Q: What surface of the target does the binder cover?

A: A patch of beta strands, rich in aromatic and aliphatic side chains, together with nearby loops that carry several acidic residues. The target is the Fe2OG dioxygenase domain of human prolyl 4-hydroxylase subunit alpha-1. All structures and binding effects here are computed rather than measured, and may be mistaken.

Q: The target sequence is: TAEELQVANYGVGGQYEPHFDFARKDEPDAFKELGTGNRIATWLFYMSDVSAGGATVFPEVGASVWPKKGTAVFWYNLFASGEGDYSTRHAACPVLVGNKWVSNKWLHE

The starting design, a 64-residue minibinder, is: MILLLELEDGDLIIGAVVYAPDPDTGRFSPENVRSERFRIPLSESSRILDRALEIAERIERRLQ

In silico complex, binder last:
Amino acid sequence: TAEELQVANYGVGGQYEPHFDFARKDEPDAFKELGTGNRIATWLFYMSDVSAGGATVFPEVGASVWPKKGTAVFWYNLFASGEGDYSTRHAACPVLVGNKWVSNKWLHE
Amino acid sequence: MILLLELEDGDLIIGAVVYAPDPDTGRFSPENVRSERFRIPLSESSRILDRALEIAERIERRLQ
């Protein structure tokens, strides 16, 4: 199953600290009210170009993805075992010039 | 595993960043990270998720 599409906007200075999209072991009830399991995968869609800043970074794997309208990023949040993949920690770097419009689609077990 | 999708010249370019933990220690390290790029035709765009999952599973098997 999937959550509803989440749309987010980041203006100049907008950022999001490093985080995971999945619930960790100490968060066992994170999705109980939705009636779904954990977030097994994430689609991130860039809906705008950003003139400066605004990269999505995955520090553990050394990947940086710069906003380019019409591109997407996909990752599995969980290993096949059901354990969280900590390599998917990611952050939104500050937007320096422009507006960052992204949307997320979370897939559940 | 992380997939990056871009459109280029009517094709979808899929960049995959995949890594696996050390089978002996269970720890992740930078030298176990693999990065591969694939191209699929835009005519298969309705199957983007299915194709992305197939590619990701193939890359994960190579790391094993």

The first step changes the binder by L3P+E6S+Y19F. Say what that does to the interaction with the target.

A: The starting design has no reliable placement on the target, so the old residues have no contacts to describe. The interaction is predicted to loosen, and the variant cannot be placed either. Proline may disrupt the binder's first strand, though its effect is not isolated. The start remains the working design.

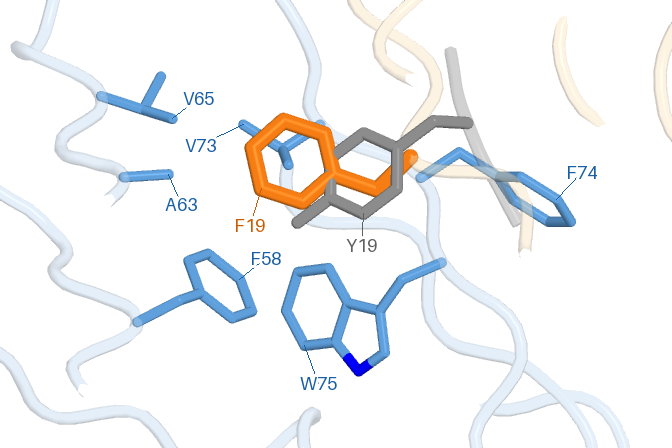
Y19F, with the old binder laid onto the new pose, shows the old side chain in gray, the new in orange, and target residues including F58, V73 and W75 in blue. Throughout, dashed lines are the polar contacts of just the one model drawn; only those that persist from model to model count as bonds in the text.

Q: Is binding lost with E60Y, in the binder's helix, where the glutamate has no assignable partner?

A: No, predicted binding stays about level. There is still no dependable pose, and the substitution is not kept.

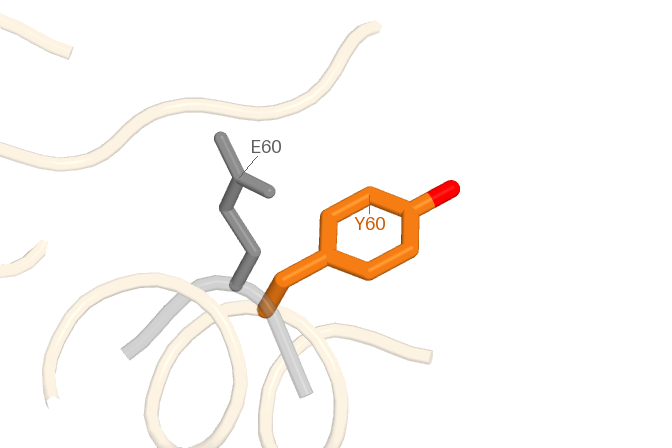
The binder's E60Y, with no target residue near enough to draw.

Q: V18, in the binder's second strand, also lacks a defined contact. Does V18I weaken or strengthen the association?

A: It is expected to do neither. An extra methyl group leaves the placement unresolved, and valine stays.

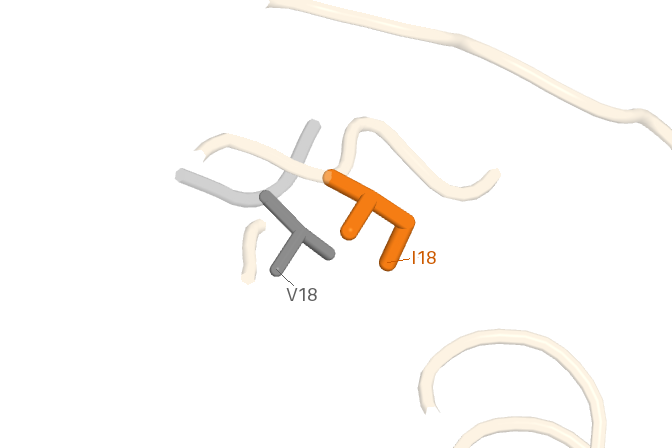
V18I, with no target residue in drawing range.

Q: Does L4I, at a first-strand leucine with no defined partner, improve complementarity at the interface?

A: Yes, predicted binding improves. The binder now takes a credible pose, with I4 against target V65. Isoleucine branches at its beta carbon and favors extended backbones, so it may steady the strand while fitting this hydrophobic spot. L4I enters the working design.

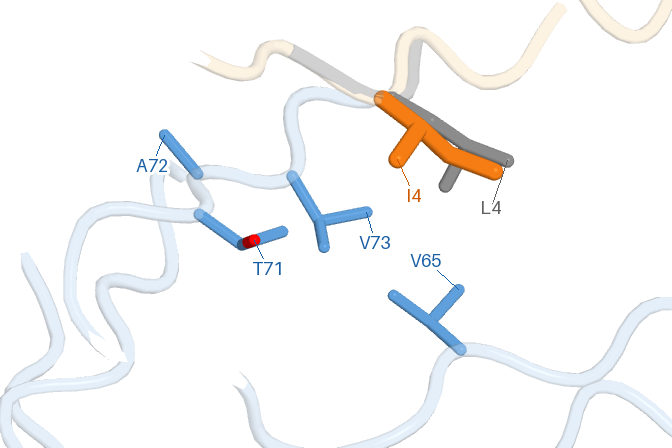
L4I beside target V65, T71, A72 and V73.

Q: Binder loop residue P30 makes no lasting contact with the target. Say what P30T does to the interaction.

A: Nothing notable; the modelled interaction holds. Threonine finds no regular partner either, which suggests the loop can do without proline's rigidity. It is not carried forward.

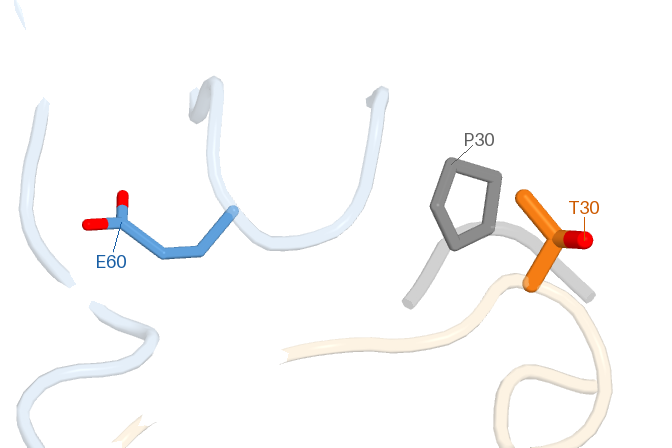
P30T, with target E60 drawn.

Q: Is binding lost with D24R, at another loop position with no persistent contact?

A: No, it is predicted to be preserved. Arginine does not engage the target either, probably why reversing the charge matters little. The working design is unchanged.

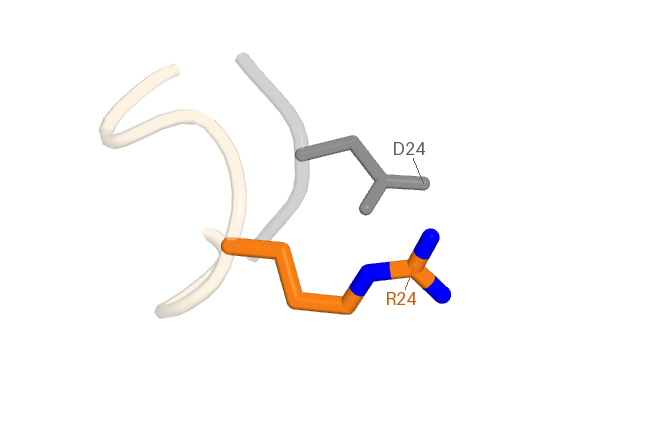
D24R, with no target residue close enough to show.

Q: In the binder, loop residue V33 rests on target V61, helix residue L49 meets target F74, and S29 has no steady partner. Does S29Y+V33K+L49K weaken or strengthen the association?

A: It weakens the predicted association, and the pose becomes uncertain. Putting charged lysines at two hydrophobic contacts is a likely cause, though no single substitution can be blamed. The set is dropped.

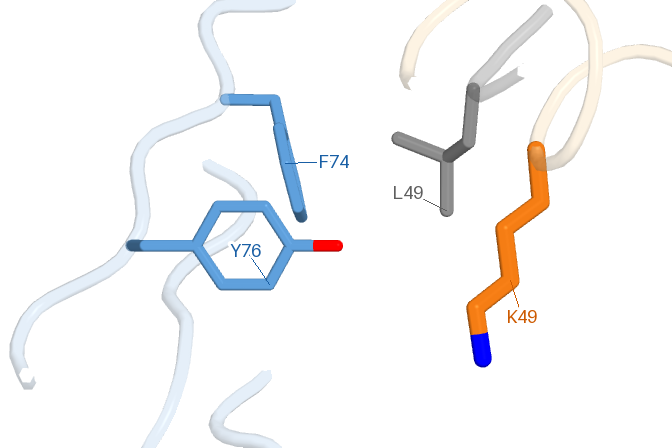
L49K near target F74 and Y76.

Q: Binder L3 lies against target F74 and shares a backbone hydrogen bond with it, while I4 touches target V65. Does L3M+I4Y improve complementarity?

A: No, computed binding worsens greatly, and no reliable pose remains. A flexible methionine and a bulky ring may fit poorly where binder and target strands pair. Neither is kept.

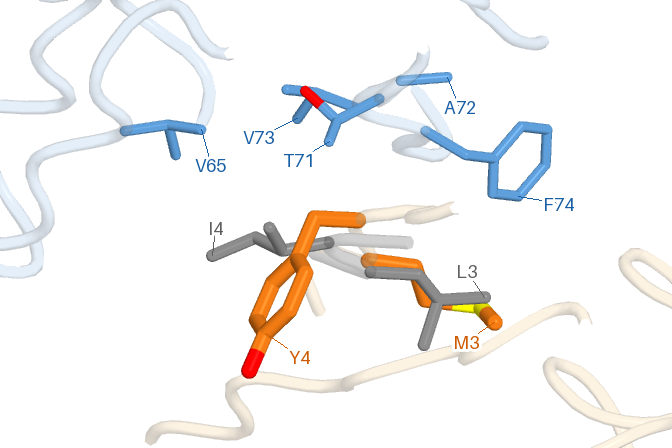
L3M+I4Y with target V65, T71, A72, V73 and F74.

Q: Binder E6 sits against target T71, D24 has no stable contact, and L53 in the helix grazes target Y76. Say what E6T+D24R+L53D does to the interaction.

A: It tightens the predicted interaction, and all three join the working design. T6 still meets target T71, R24 stays free, and D53 only brushes target Y76, while binder F28 loses its contact with target S87. These contacts do not explain the gain. D24R is neutral alone, which points toward the other two, perhaps through threonine's preference for strands.

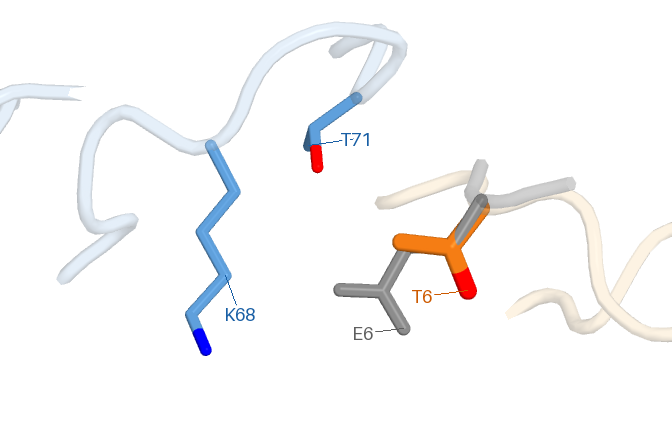
E6T beside target K68 and T71.

Q: L12 and I14, in the binder's second strand, have no consistent contact with the target. Is binding lost with L12T+I14V?

A: No, a large gain is predicted, and both are carried forward. Neither new residue engages the target, but the interface shifts. Binder M1 gains packing on target F74 and a backbone hydrogen bond with target Y76, and binder I2 reaches target W75. Meanwhile binder Y19 lets go of target V61 and D85. The smaller, beta-branched pair may adjust the binder's own packing so that its N-terminal end seats more fully.

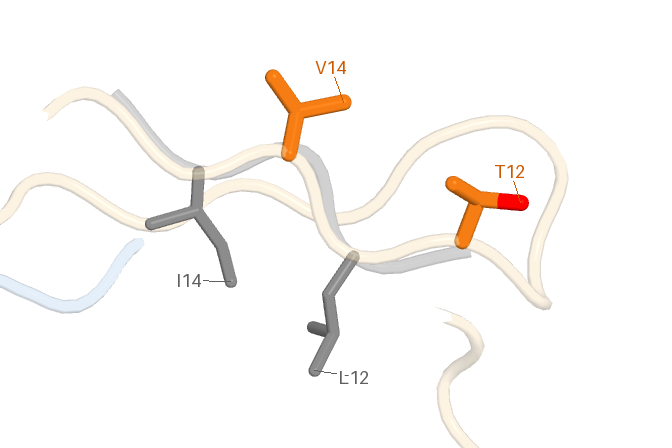
L12T+I14V, with the old binder laid onto the new pose and no target residue close enough to draw.

Q: Binder L3 has both packing and a backbone hydrogen bond with target F74. Does L3I weaken or strengthen the association?

A: It weakens it sharply in the prediction, so leucine stays. I3 keeps both contacts, but binder M1 comes off target F74 and binder L49 comes off target W43. Branching nearer the backbone may disturb the neighbors in this cluster. The swap favored at position 4 is thus disfavored next door, where the side chain points to the strand's other face.

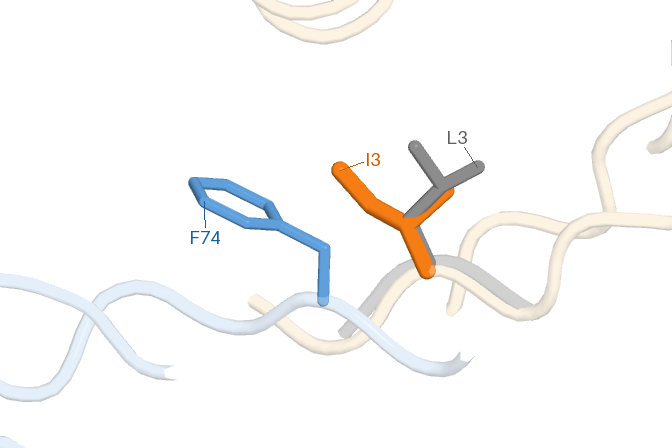
L3I against target F74.

Q: Does V33Y improve complementarity where the binder's valine meets target V61?

A: No, predicted binding is much worse, and the binder can no longer be placed with confidence. The site probably suits a compact nonpolar group and lacks room for a phenol ring. Valine is retained.

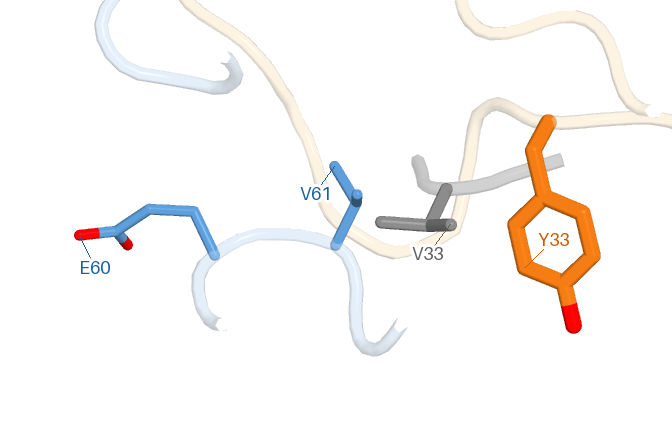
V33Y near target E60 and V61, with the variant laid onto the earlier design's pose.

Q: Binder loop residue R27 forms a salt bridge with target E83. Say what R27K does to the interaction.

A: It is predicted to loosen it severely, leaving no trustworthy pose, so arginine stays. Lysine keeps the charge, which suggests that arginine's reach, or the several hydrogen bonds its guanidinium group can donate, matters here.

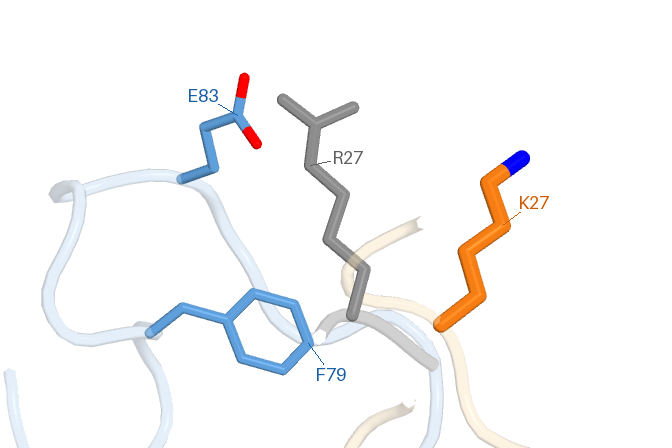
R27K with target F79 and E83, the variant overlaid on the earlier design's pose.

Q: Binder I4 contacts target V65, while S29 in a loop and S45 in the helix have no regular partners. Is binding lost with I4M+S29D+S45A?

A: Yes, computed binding declines steeply, and the placement becomes unclear. Losing the branched isoleucine is a plausible cause, although the serine substitutions could contribute. None is adopted.

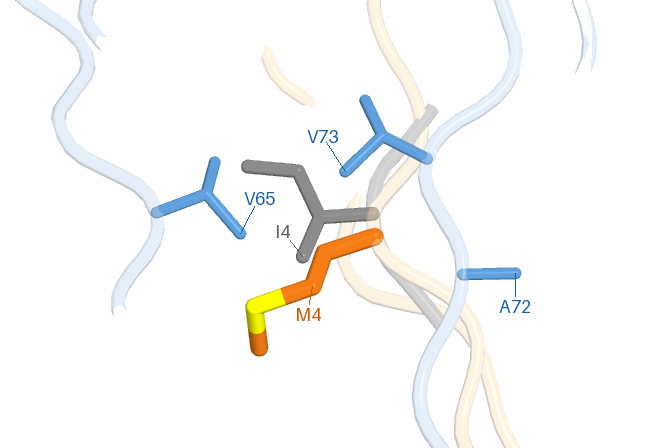
I4M beside target V65, A72 and V73.

Q: With binder I4 on target V65, and binder L49 on target W43 and F74, does I4Y+L49F weaken or strengthen the association?

A: It greatly weakens the modelled association and is set aside. Y4 touches target V65 and V73, and F49 keeps the leucine's partners, but binder M1 loses its packing on target F74 and Y76 and its backbone bond to the latter. The larger rings may pry the end of the chain away.

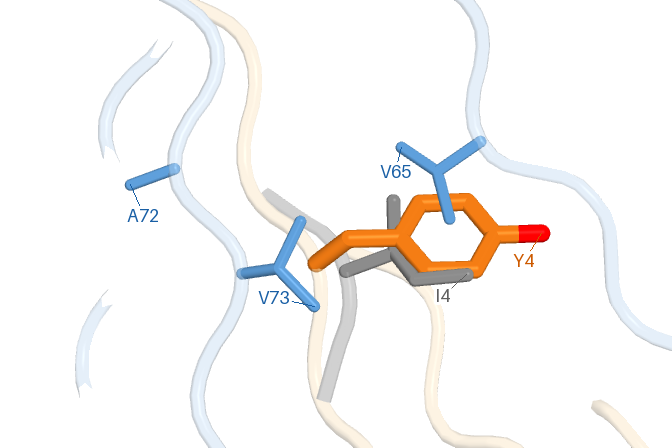
I4Y with target V65, A72 and V73.

Q: Binder I2 lies on target F58 and W75. Binder L5 meets target W43 and A72, with a backbone bond to the alanine, and binder F28 rests on target E60 and S87. Does I2L+L5M+F28M improve complementarity?

A: No, binding is expected to be far worse, and the working design stands. L2 adds target V73 to the old contacts and M5 preserves those of L5, but M28 merely skims target E60. Loss of the ring's packing may be responsible, though a subtler misfit along the strand is also possible.

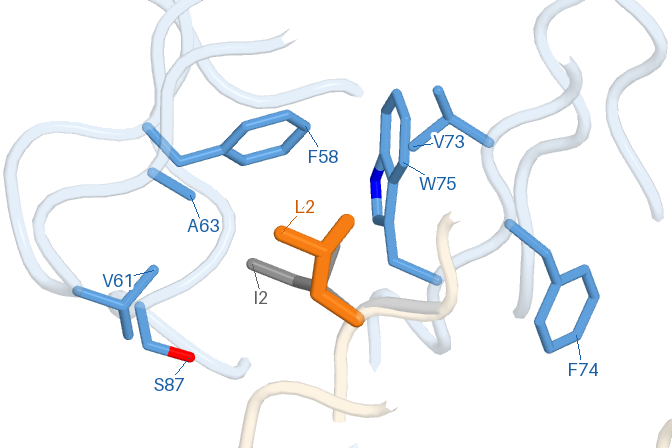
I2L among target residues including F58, V73 and W75.

Q: Starting from those same contacts of L5 and F28, say what L5G+F28L does to the interaction.

A: It loosens the predicted interaction and is not kept. G5 retains the backbone bond but loses the packing, while L28 still reaches target E60 and S87. Binder T6 gains a hydrogen bond to target T71, and binder P23 meets target Y86. However, binder M1 loses its backbone bond to target Y76, and binder I2 and V18 leave target W75 and V61, respectively. Glycine may make the strand too flexible to stay fully paired.

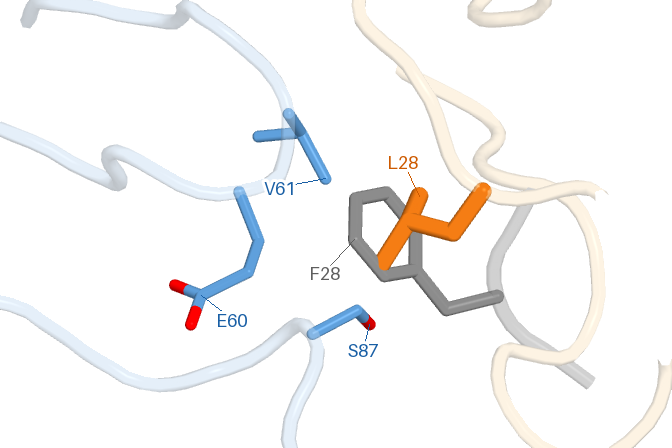
F28L near target E60, V61 and S87, with the old binder laid onto the new pose.

Q: Binder G26 just brushes target F79, F28 covers target E60 and S87, and D53 now hydrogen-bonds to target Y76. Is binding lost with G26W+F28T+D53L?

A: Yes, predicted binding falls a long way, so the set is discarded. W26 settles on target E60 and V61, T28 has no lasting contact, and L53 leans on target Y76 without the hydrogen bond. The new packing apparently cannot make up for what is removed, and replacing glycine may also strain the loop.

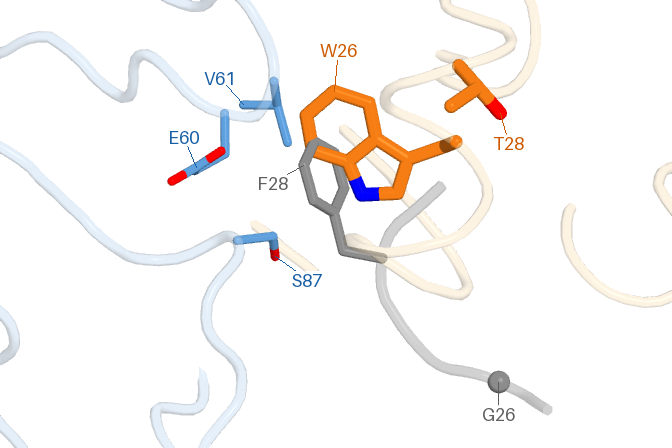
G26W+F28T with target E60, V61 and S87, the old binder overlaid on the new pose.

Q: Binder I2 contacts target F58 and W75, L3 pairs with target F74, and V33 touches target V61. Does I2T+L3A+V33A weaken or strengthen the association?

A: It weakens it heavily in the prediction, with no convincing pose left. Trimming three hydrophobic side chains together probably removes too much buried surface. The working design is unchanged.

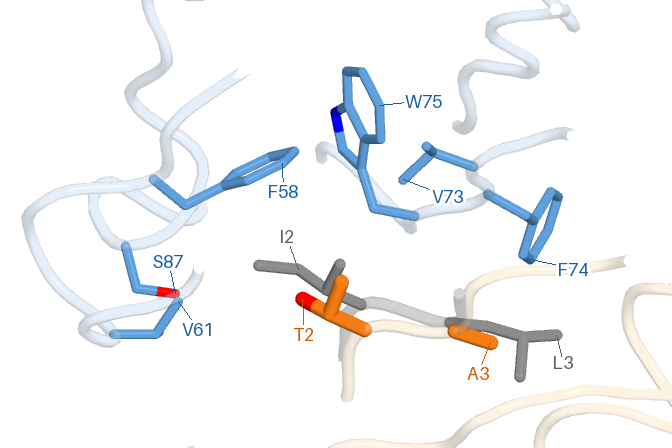
I2T+L3A with target residues including F58, F74 and W75.

Q: Which design comes out best overall?

A: The one carrying L4I+E6T+L12T+I14V+D24R+L53D. It is predicted to bind far better than the start, with a confidently modelled interface. Its sequence is: MILILTLEDGDTIVGAVVYAPDPRTGRFSPENVRSERFRIPLSESSRILDRADEIAERIERRLQ

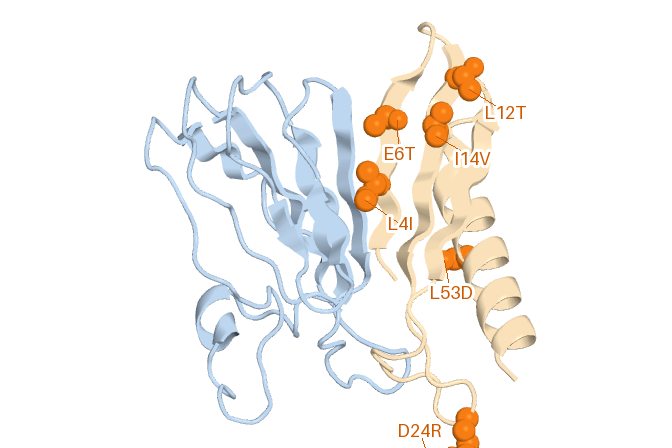
The whole final complex, with the target in pale blue, the binder in pale orange, and side chains that differ from the start as orange spheres.

Q: What does this target want from a binder?

A: The predictions favor a hydrophobic N-terminal strand paired with the target's own, with backbone hydrogen bonds from binder M1, L3 and L5 to target Y76, F74 and A72, respectively. Side-chain shape appears to matter closely. The best-supported choices are leucine at position 3, on target F74, and isoleucine at 4, on target V65. Binder I2 covers target F58 and W75, while binder L5 and L49 share target W43.

Around that strand, they favor compact aliphatic residues at binder positions 18 and 33 against target V61, and arginine at 27 for target E83. Phenylalanine at 28 on target E60 and S87, aspartate at 53 for target Y76, and the small beta-branched pair at 12 and 14 are also favored, though that evidence comes only from combined substitutions.

They disfavor variants that crowd the aliphatic contacts with aromatic rings, put charges into them or trim them away. Even conservative swaps such as L3I and R27K carry a large predicted cost.